Shaping a nanobody against a fungal cupin domain

A lysine on one strand of the target lay at the centre of this site, flanked by a leucine and a tyrosine. The target was the (S)-ureidoglycine aminohydrolase cupin domain-containing protein from Pucciniomycotina, possibly a single domain of it, and the binder was a nanobody of 119 residues. All structures were predicted, and every binding outcome was computed from their interfaces rather than measured.

Target sequence: MPGLELAKDAVHQHKLTTLTATAAIDDVFASDDAVKPISGGVFTVTAGDDLLKYTYHYDELKVILEGTIVLEDADSGNKLEATAGDIINIKKGTTVIFSSPDAGRAFYVGQRKLRDF

Starting nanobody: QVQLAETGGGLVQPGGARTLSCAASESISDFQTLGWYRQAPGKPRELVAEIKVGGRTNYGDSLKGRFTISRDNAANTVNLQMNNLAPEDTALYYCNAKLFRGGELVDYWGQGTQVTVSS

Backbone model:
Amino acid sequence: MPGLELAKDAVHQHKLTTLTATAAIDDVFASDDAVKPISGGVFTVTAGDDLLKYTYHYDELKVILEGTIVLEDADSGNKLEATAGDIINIKKGTTVIFSSPDAGRAFYVGQRKLRDF
Amino acid sequence: QVQLAETGGGLVQPGGARTLSCAASESISDFQTLGWYRQAPGKPRELVAEIKVGGRTNYGDSLKGRFTISRDNAANTVNLQMNNLAPEDTALYYCNAKLFRGGELVDYWGQGTQVTVSS
């Protein structure tokens, strides 16, 4: 079905699910394409020791909205320190360790079905 | 499909030592948590040791000091060194690995290796 949907101030108002003590996530919208769906949502990282390590089985683009998110490629050791306005390309197969010196917030779109993260 | 295979079990005398090894079908660097659990007859499965992101370890109650978990990235194995073994350590020892799928922490288990401490 064609159409438009709006979730007002979703980057701050959408309820997130805690994955670890330092990381939370949830999708806001997803397409319903059977072959090439996309899902987009909000991701937050805070400072602390209980870090999220995640292996991507899909491609994802992420834009940092607030603060700082540190992304480390667990295999290569390459670290990216991303701040507001930075766009990150996470290629399928990458294992990322997420951290922050304080806090960070991002919007992402991944090529996957709703909540198949 | 993650597959885990334990080796190193067997019969051991009280006070003895043993190293268990777990080989993984995928890179052990990909997992949120790697660990060892055990189950003695008539008891629930319990945590023995685990390694979290950043290398921090966690041990079951009363096992710290006698048991040491480590990983060998070159061999792609997770190892459990057990010292000063006693009959109460007799159990089936399981390798465990955890990673996130669908927003949930998913467990993968090996088939287990039996450690028997003679009384």

Numbering runs sequentially along each chain, not by an antibody scheme. That lysine, target Lys53, was hydrogen bonded to the binder's Ser29 and Gln32 in CDR1 and touched by its Val53 in CDR2. From CDR3, Phe100 lay against target Leu19, Thr20 and Leu52, while Gly102 and Gly103 bonded backbone to backbone with the target's last residue, Phe117. Each round edited the best design so far and was compared with it.

In round 1, the D30N+F31T change seemed to hurt predicted binding badly. In CDR1, Asp30 had hydrogen bonded to target Thr95 while sitting near the like charge of Asp75, and Phe31 had grazed Lys53. The variant could not be placed reliably on the target. Asparagine should have eased the repulsion, so losing the phenylalanine ring may have mattered, but the edits were not separated.

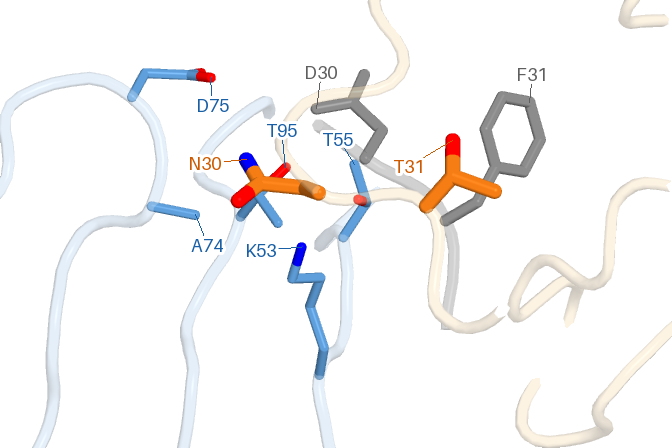
D30N+F31T laid onto the earlier pose near target Lys53, Asp75 and Thr95, with old side chains gray, new ones orange and target residues blue. The close-ups each come from a single predicted structure, whose polar contacts are dashed; the discussion ignores those that don't recur across predictions.

The Q32Y+V53D+F100E variant of round 2 probably bound far worse, as modelled, and had no dependable pose. Gln32 had bonded to the backbone of target Leu51 and Lys53, and binder Val53 had rested on Leu51, Lys53 and Ile97. Putting carboxylates there and at position 100, against largely nonpolar surfaces, plausibly cost water contacts that nothing replaced.

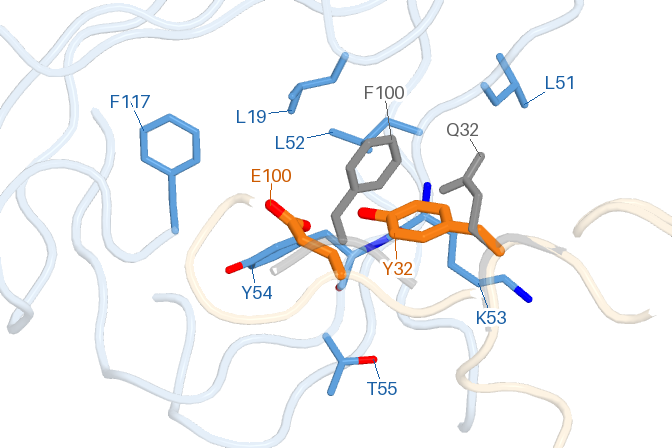
F100E and Q32Y laid onto the earlier pose near target Leu19, Leu51, Leu52 and Lys53.

In round 3, the affinity of D30K+F31Y+G102P was estimated to be far below that of the best design so far. Lysine might have complemented target Asp75, but no trustworthy complex emerged. Proline lacks an amide hydrogen and restricts the backbone, so it may have disrupted the bond from position 102 to target Phe117.

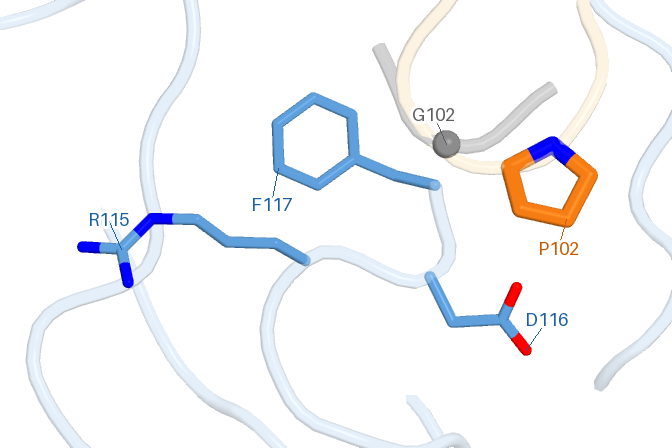
G102P beside target Arg115, Asp116 and Phe117.

The S29R+F100L+G103V variant of round 4 was dropped, with weaker predicted binding. It gave up the Ser29 hydroxyl that bonded to target Asp75, shrank the hydrophobic side chain at 100 and put a branched residue at 103, beside target Phe117. Its placement was too uncertain to show which mattered.

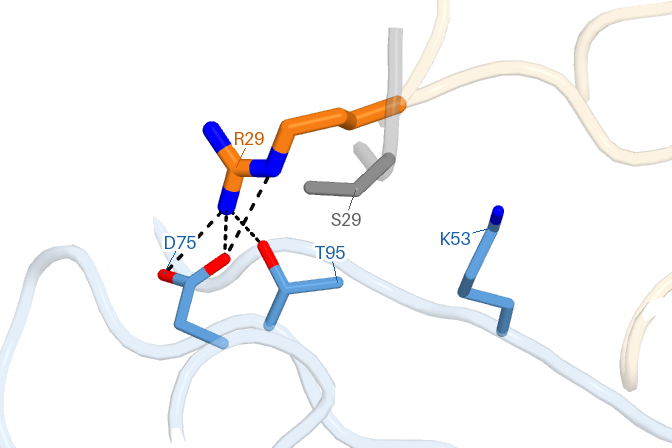
S29R near target Lys53, Asp75 and Thr95.

In round 5, S29W+F100S+R101T rendered the binder much less potent in the prediction, leaving its position unresolved. Serine could hardly cover the target leucines as Phe100 had, and threonine was probably too short to replace Arg101, which had lain against target His57 and bonded to it. Tryptophan also added bulk near target Asp75.

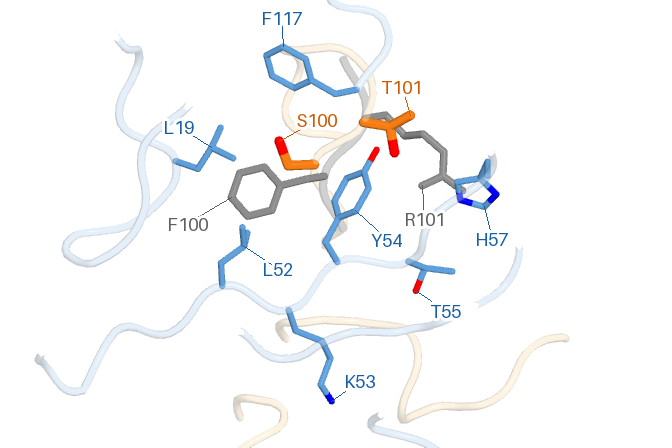
F100S and R101T laid onto the earlier pose near target Leu19, Leu52 and His57.

The S29E+R101S change in round 6 seemed very damaging to modelled binding, and no credible arrangement was found. Glutamate replaced a hydrogen-bond partner of target Asp75 with a like charge, while serine removed the long side chain that had reached His57. Either could have contributed.

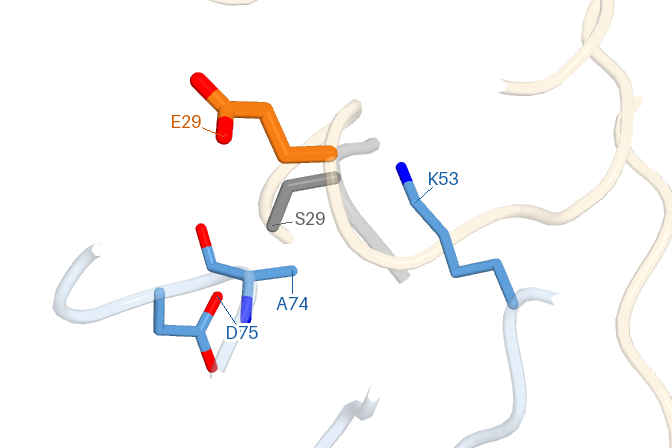
S29E near target Lys53, Ala74 and Asp75.

In round 7, the G102L variant probably bound worse, judging by the prediction. This lone edit left the pose uncertain. Gly102 had met target Phe117 through its backbone, and a branched, nonpolar side chain may have suited the neighbouring charged Arg115 and Asp116 poorly.

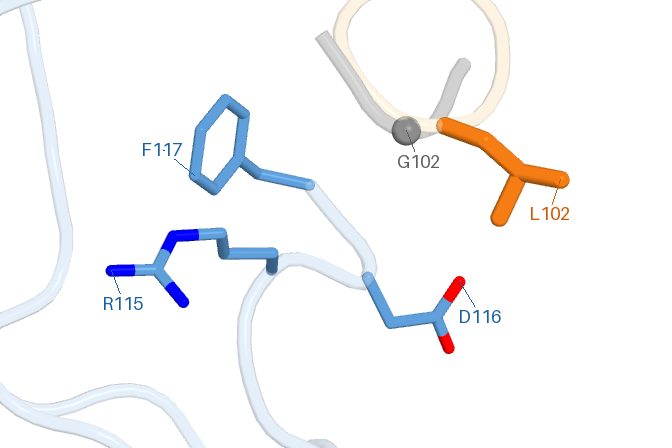
G102L beside target Arg115, Asp116 and Phe117.

For S29K+R101Y in round 8, affinity was estimated to be lower than that of the best design so far. Lysine offered a charge opposite to target Asp75, and tyrosine a ring that might have met His57. With no reliable complex, there was no evidence that either replaced the original hydrogen bonds.

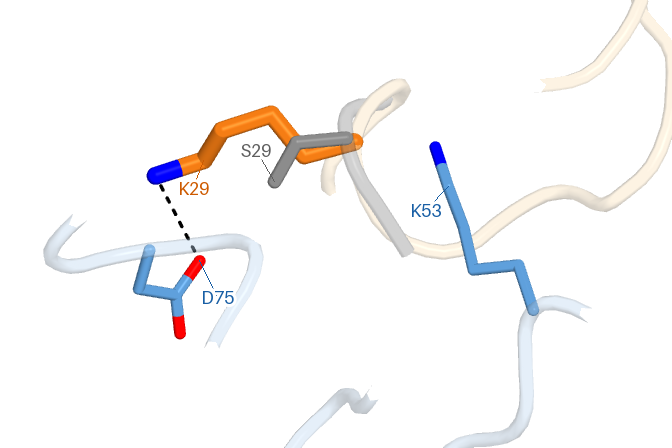
S29K near target Lys53 and Asp75.

The G102H variant of round 9 brought no real gain or loss in predicted binding and was not kept. Histidine preserved the backbone bond to target Phe117 and added a hydrogen bond to Asp116. Position 102 could therefore hold a side chain, perhaps more readily a polar one, although the new bond gave no evident benefit.

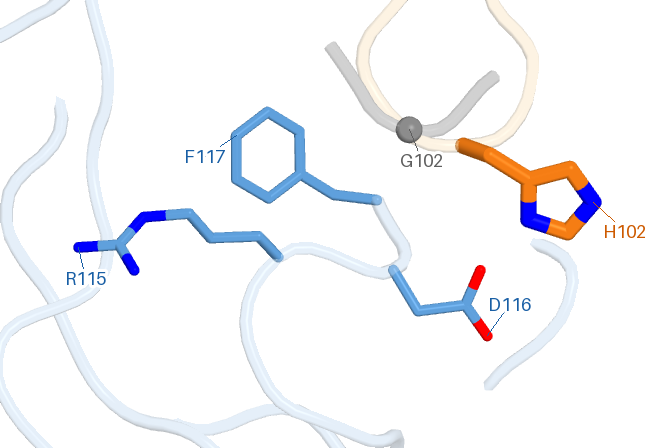
G102H beside target Arg115, Asp116 and Phe117.

In round 10, G103A rendered the binder more potent in the prediction and was carried forward. The glycine's backbone bond to target Phe117 gave way to light contacts with Thr17, Leu19 and Phe117. The methyl group may have filled a small nonpolar gap or steadied CDR3. In this design binder Phe100 also reached target Tyr54, while Arg101 only skimmed Phe117.

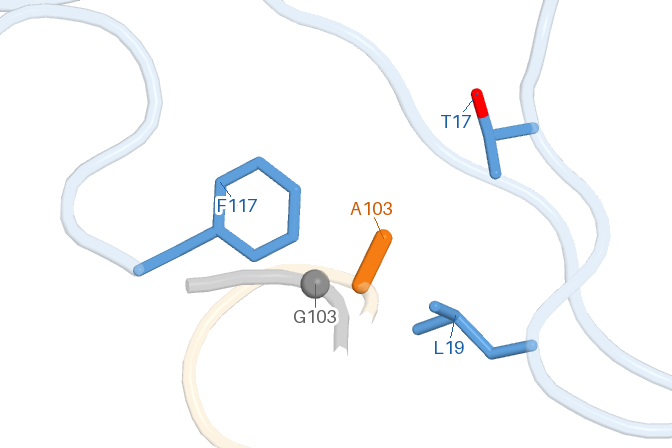
G103A among target Thr17, Leu19 and Phe117.

The S29A+F31W+A103D change in round 11 seemed to harm computed binding severely, and the binder found no settled position. It removed the hydroxyl facing target Asp75, enlarged the ring near Lys53 and replaced the new methyl with a carboxylate. That charge seemed ill suited to target Leu19 and Phe117, though it was not tested alone.

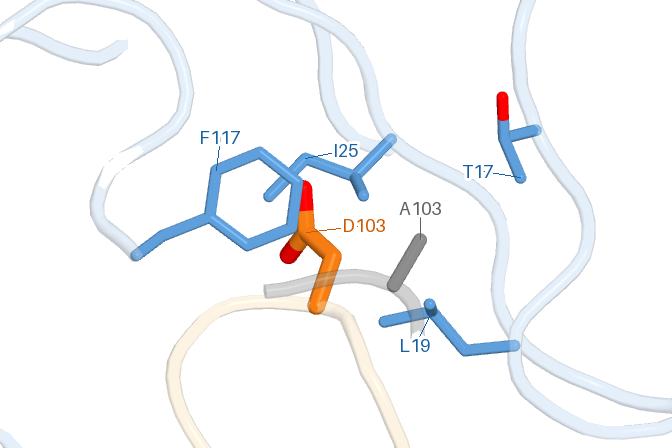
A103D laid onto the earlier pose near target Thr17, Leu19 and Phe117.

According to the prediction, the F100Y+R101Y+G102W variant of round 12 probably bound far worse. Its pose was unreliable. Consecutive large aromatics may have crowded the CDR3 tip, where Phe100 already fitted against target Leu19, Thr20, Leu52 and Tyr54 and Gly102 lay close to the backbone of Phe117.

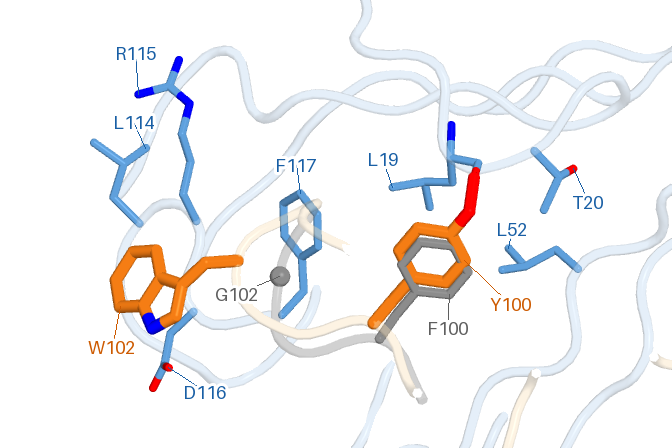
F100Y and G102W near target Leu19, Leu52, Asp116 and Phe117.

In round 13, the affinity of A103S was estimated to be lower than that of the best design so far. Serine brushed the same target residues as alanine, Thr17, Leu19 and Phe117, so the contacts alone did not explain the loss. A hydroxyl without a partner was plausibly less welcome there than a plain methyl.

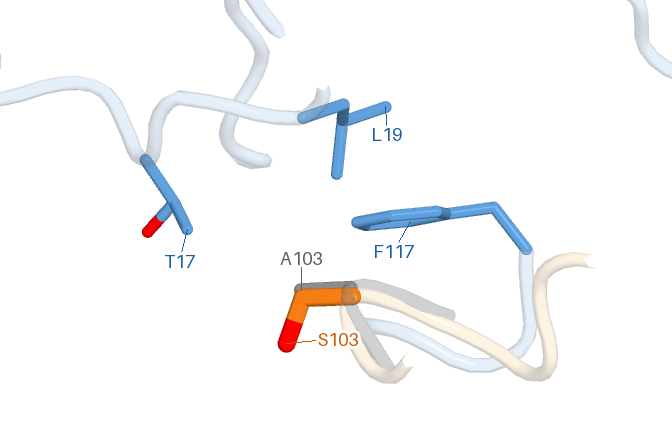
A103S among target Thr17, Leu19 and Phe117.

The F100W+G102M variant of round 14 was discarded, its predicted binding much weaker and its placement doubtful. Tryptophan may have been too large for the leucine-lined patch under Phe100. Methionine, like leucine earlier, put a nonpolar chain at 102 near target Asp116, so the cause remained ambiguous.

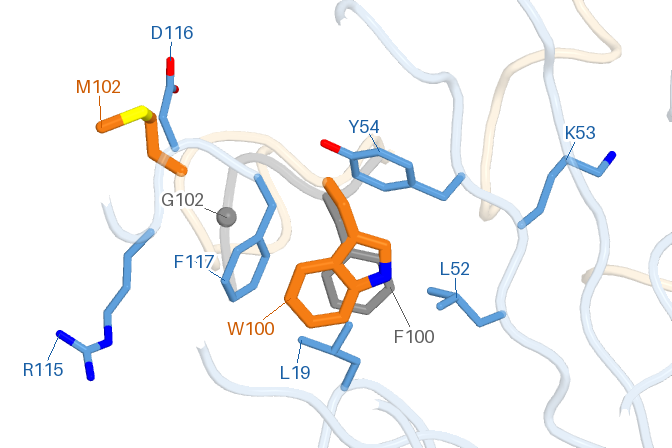
F100W and G102M near target Leu19, Leu52, Asp116 and Phe117.

In round 15, S27N+S29F rendered the binder less potent as modelled. In CDR1, Asn27 grazed target Asp75 just as serine had. Phe29 kept the backbone bond to target Lys53 but traded the hydrogen bond to Asp75 for contact with Ala74, an exchange that apparently did not pay in this pairing.

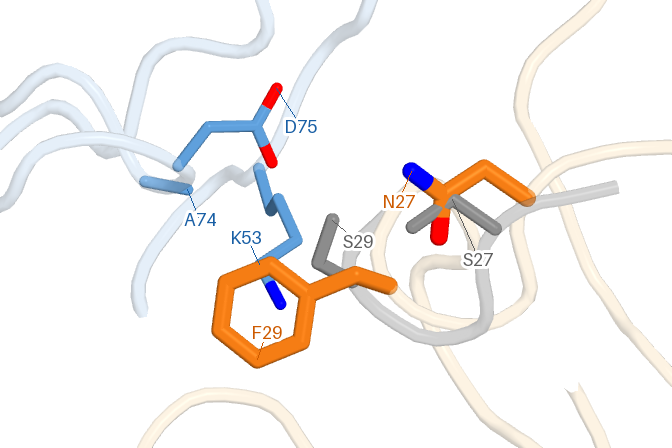
S29F and S27N near target Lys53, Ala74 and Asp75.

The S29L+D30H change in round 16 seemed to help predicted binding and was carried forward. Leu29 kept the backbone bond to target Lys53 but lost the bond to Asp75. His30 now bonded to Asp75, and it both bonded to and rested against Thr95. Binder Phe31 and Gly102 also gained backbone hydrogen bonds to target Lys53 and Tyr54, respectively. Turning a repulsion into a hydrogen bond was a likely source of the gain, although leucine's share was unknown.

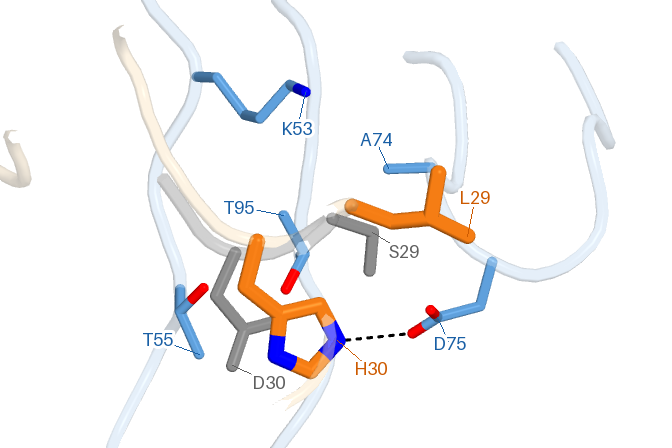
D30H and S29L near target Lys53, Asp75 and Thr95.

In round 17, the H30L variant probably bound far worse in the model, which no longer placed it with any certainty. Leucine was of similar size but could not hydrogen bond to target Asp75 or Thr95. This isolated edit suggested that histidine's polar ring mattered, and that removing the negative charge was not enough.

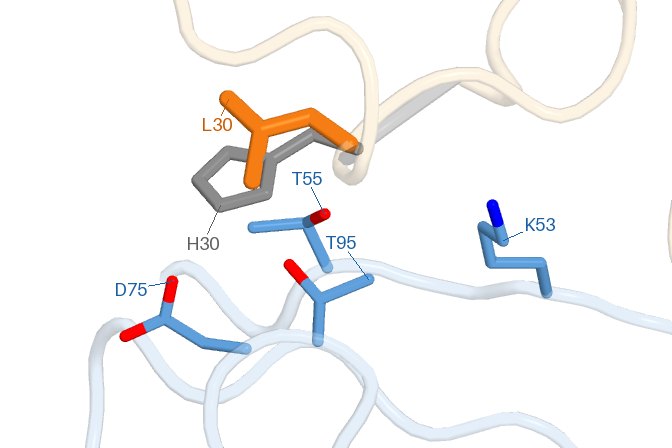
H30L near target Lys53, Asp75 and Thr95.

For G55D+L99I+E104D in round 18, affinity was estimated to be higher than that of the best design so far, and all three edits were kept. Binder positions 55 in CDR2 and 104 in CDR3 made no lasting target contact before or after, while Ile99 gained a light touch on target Thr55. The binder's framework Arg71 no longer sat near the like charge of target Lys53. These modest differences explained little, and an indirect effect on loop shape was possible.

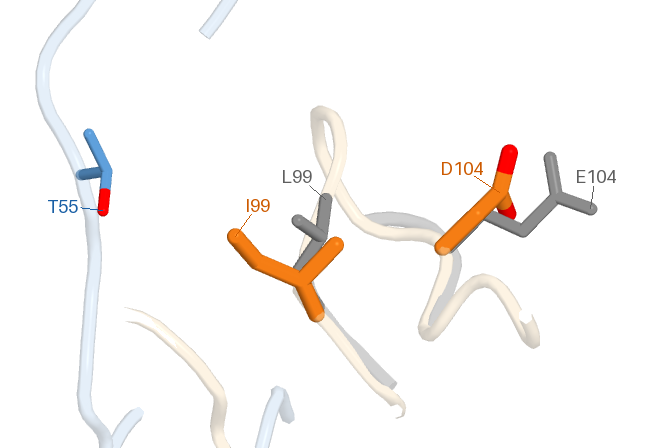
L99I and E104D, with target Thr55.

The L29D+H30R+A103G variant of round 19 was rejected, with far weaker predicted binding. Arg30 formed a salt bridge with target Asp75 and stayed against Thr95, but Asp29, while keeping its backbone bond to Lys53, brought a like charge next to Asp75. Gly103 recovered its backbone bond to target Phe117 and lost the alanine's by now closer packing there, and Gly102 lost its bond to Tyr54. The salt bridge did not rescue the combination.

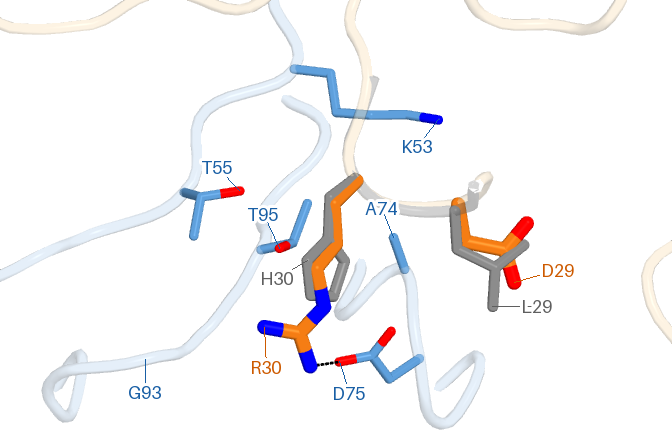
H30R and L29D near target Lys53, Asp75 and Thr95.

The best design overall came from round 18 and carried S29L+D30H+G55D+L99I+G103A+E104D. It was predicted to bind far better than the start, through a confidently modelled interface in which binder Arg56 also lay against target Asp49 and bonded to its backbone.

Final nanobody: QVQLAETGGGLVQPGGARTLSCAASESILHFQTLGWYRQAPGKPRELVAEIKVGDRTNYGDSLKGRFTISRDNAANTVNLQMNNLAPEDTALYYCNAKIFRGADLVDYWGQGTQVTVSS

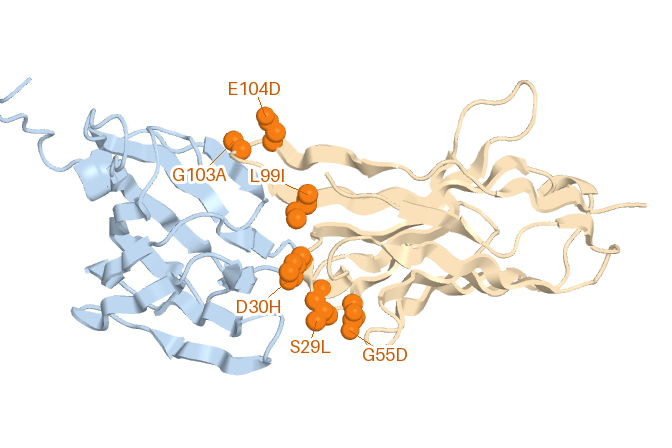
The whole final complex, with the target pale blue, the binder pale orange and side chains that differ from the start as orange spheres.

Taken together, the predictions favored a binder that held the target's Leu51 to Tyr54 stretch through hydrogen bonds, made by the backbone at 29, 31 and 102 and by Gln32. Nonpolar contact came from binder Val53 on target Leu51, Lys53 and Ile97, and from Phe100 on Leu19, Thr20, Leu52 and Tyr54. Every replacement of Phe100 fared worse, though always alongside other edits. Facing target Asp75 and Thr95, the predictions favored histidine at 30, able both to bond and to pack, with leucine accepted at 29. Beside target Phe117, they favored the small methyl of alanine at 103 over glycine or serine, and glycine or histidine at 102. They argued against leucine at 30 or 102 and, less directly, against acidic residues near target Asp75, charges on the nonpolar patches and added aromatic bulk at the CDR3 tip.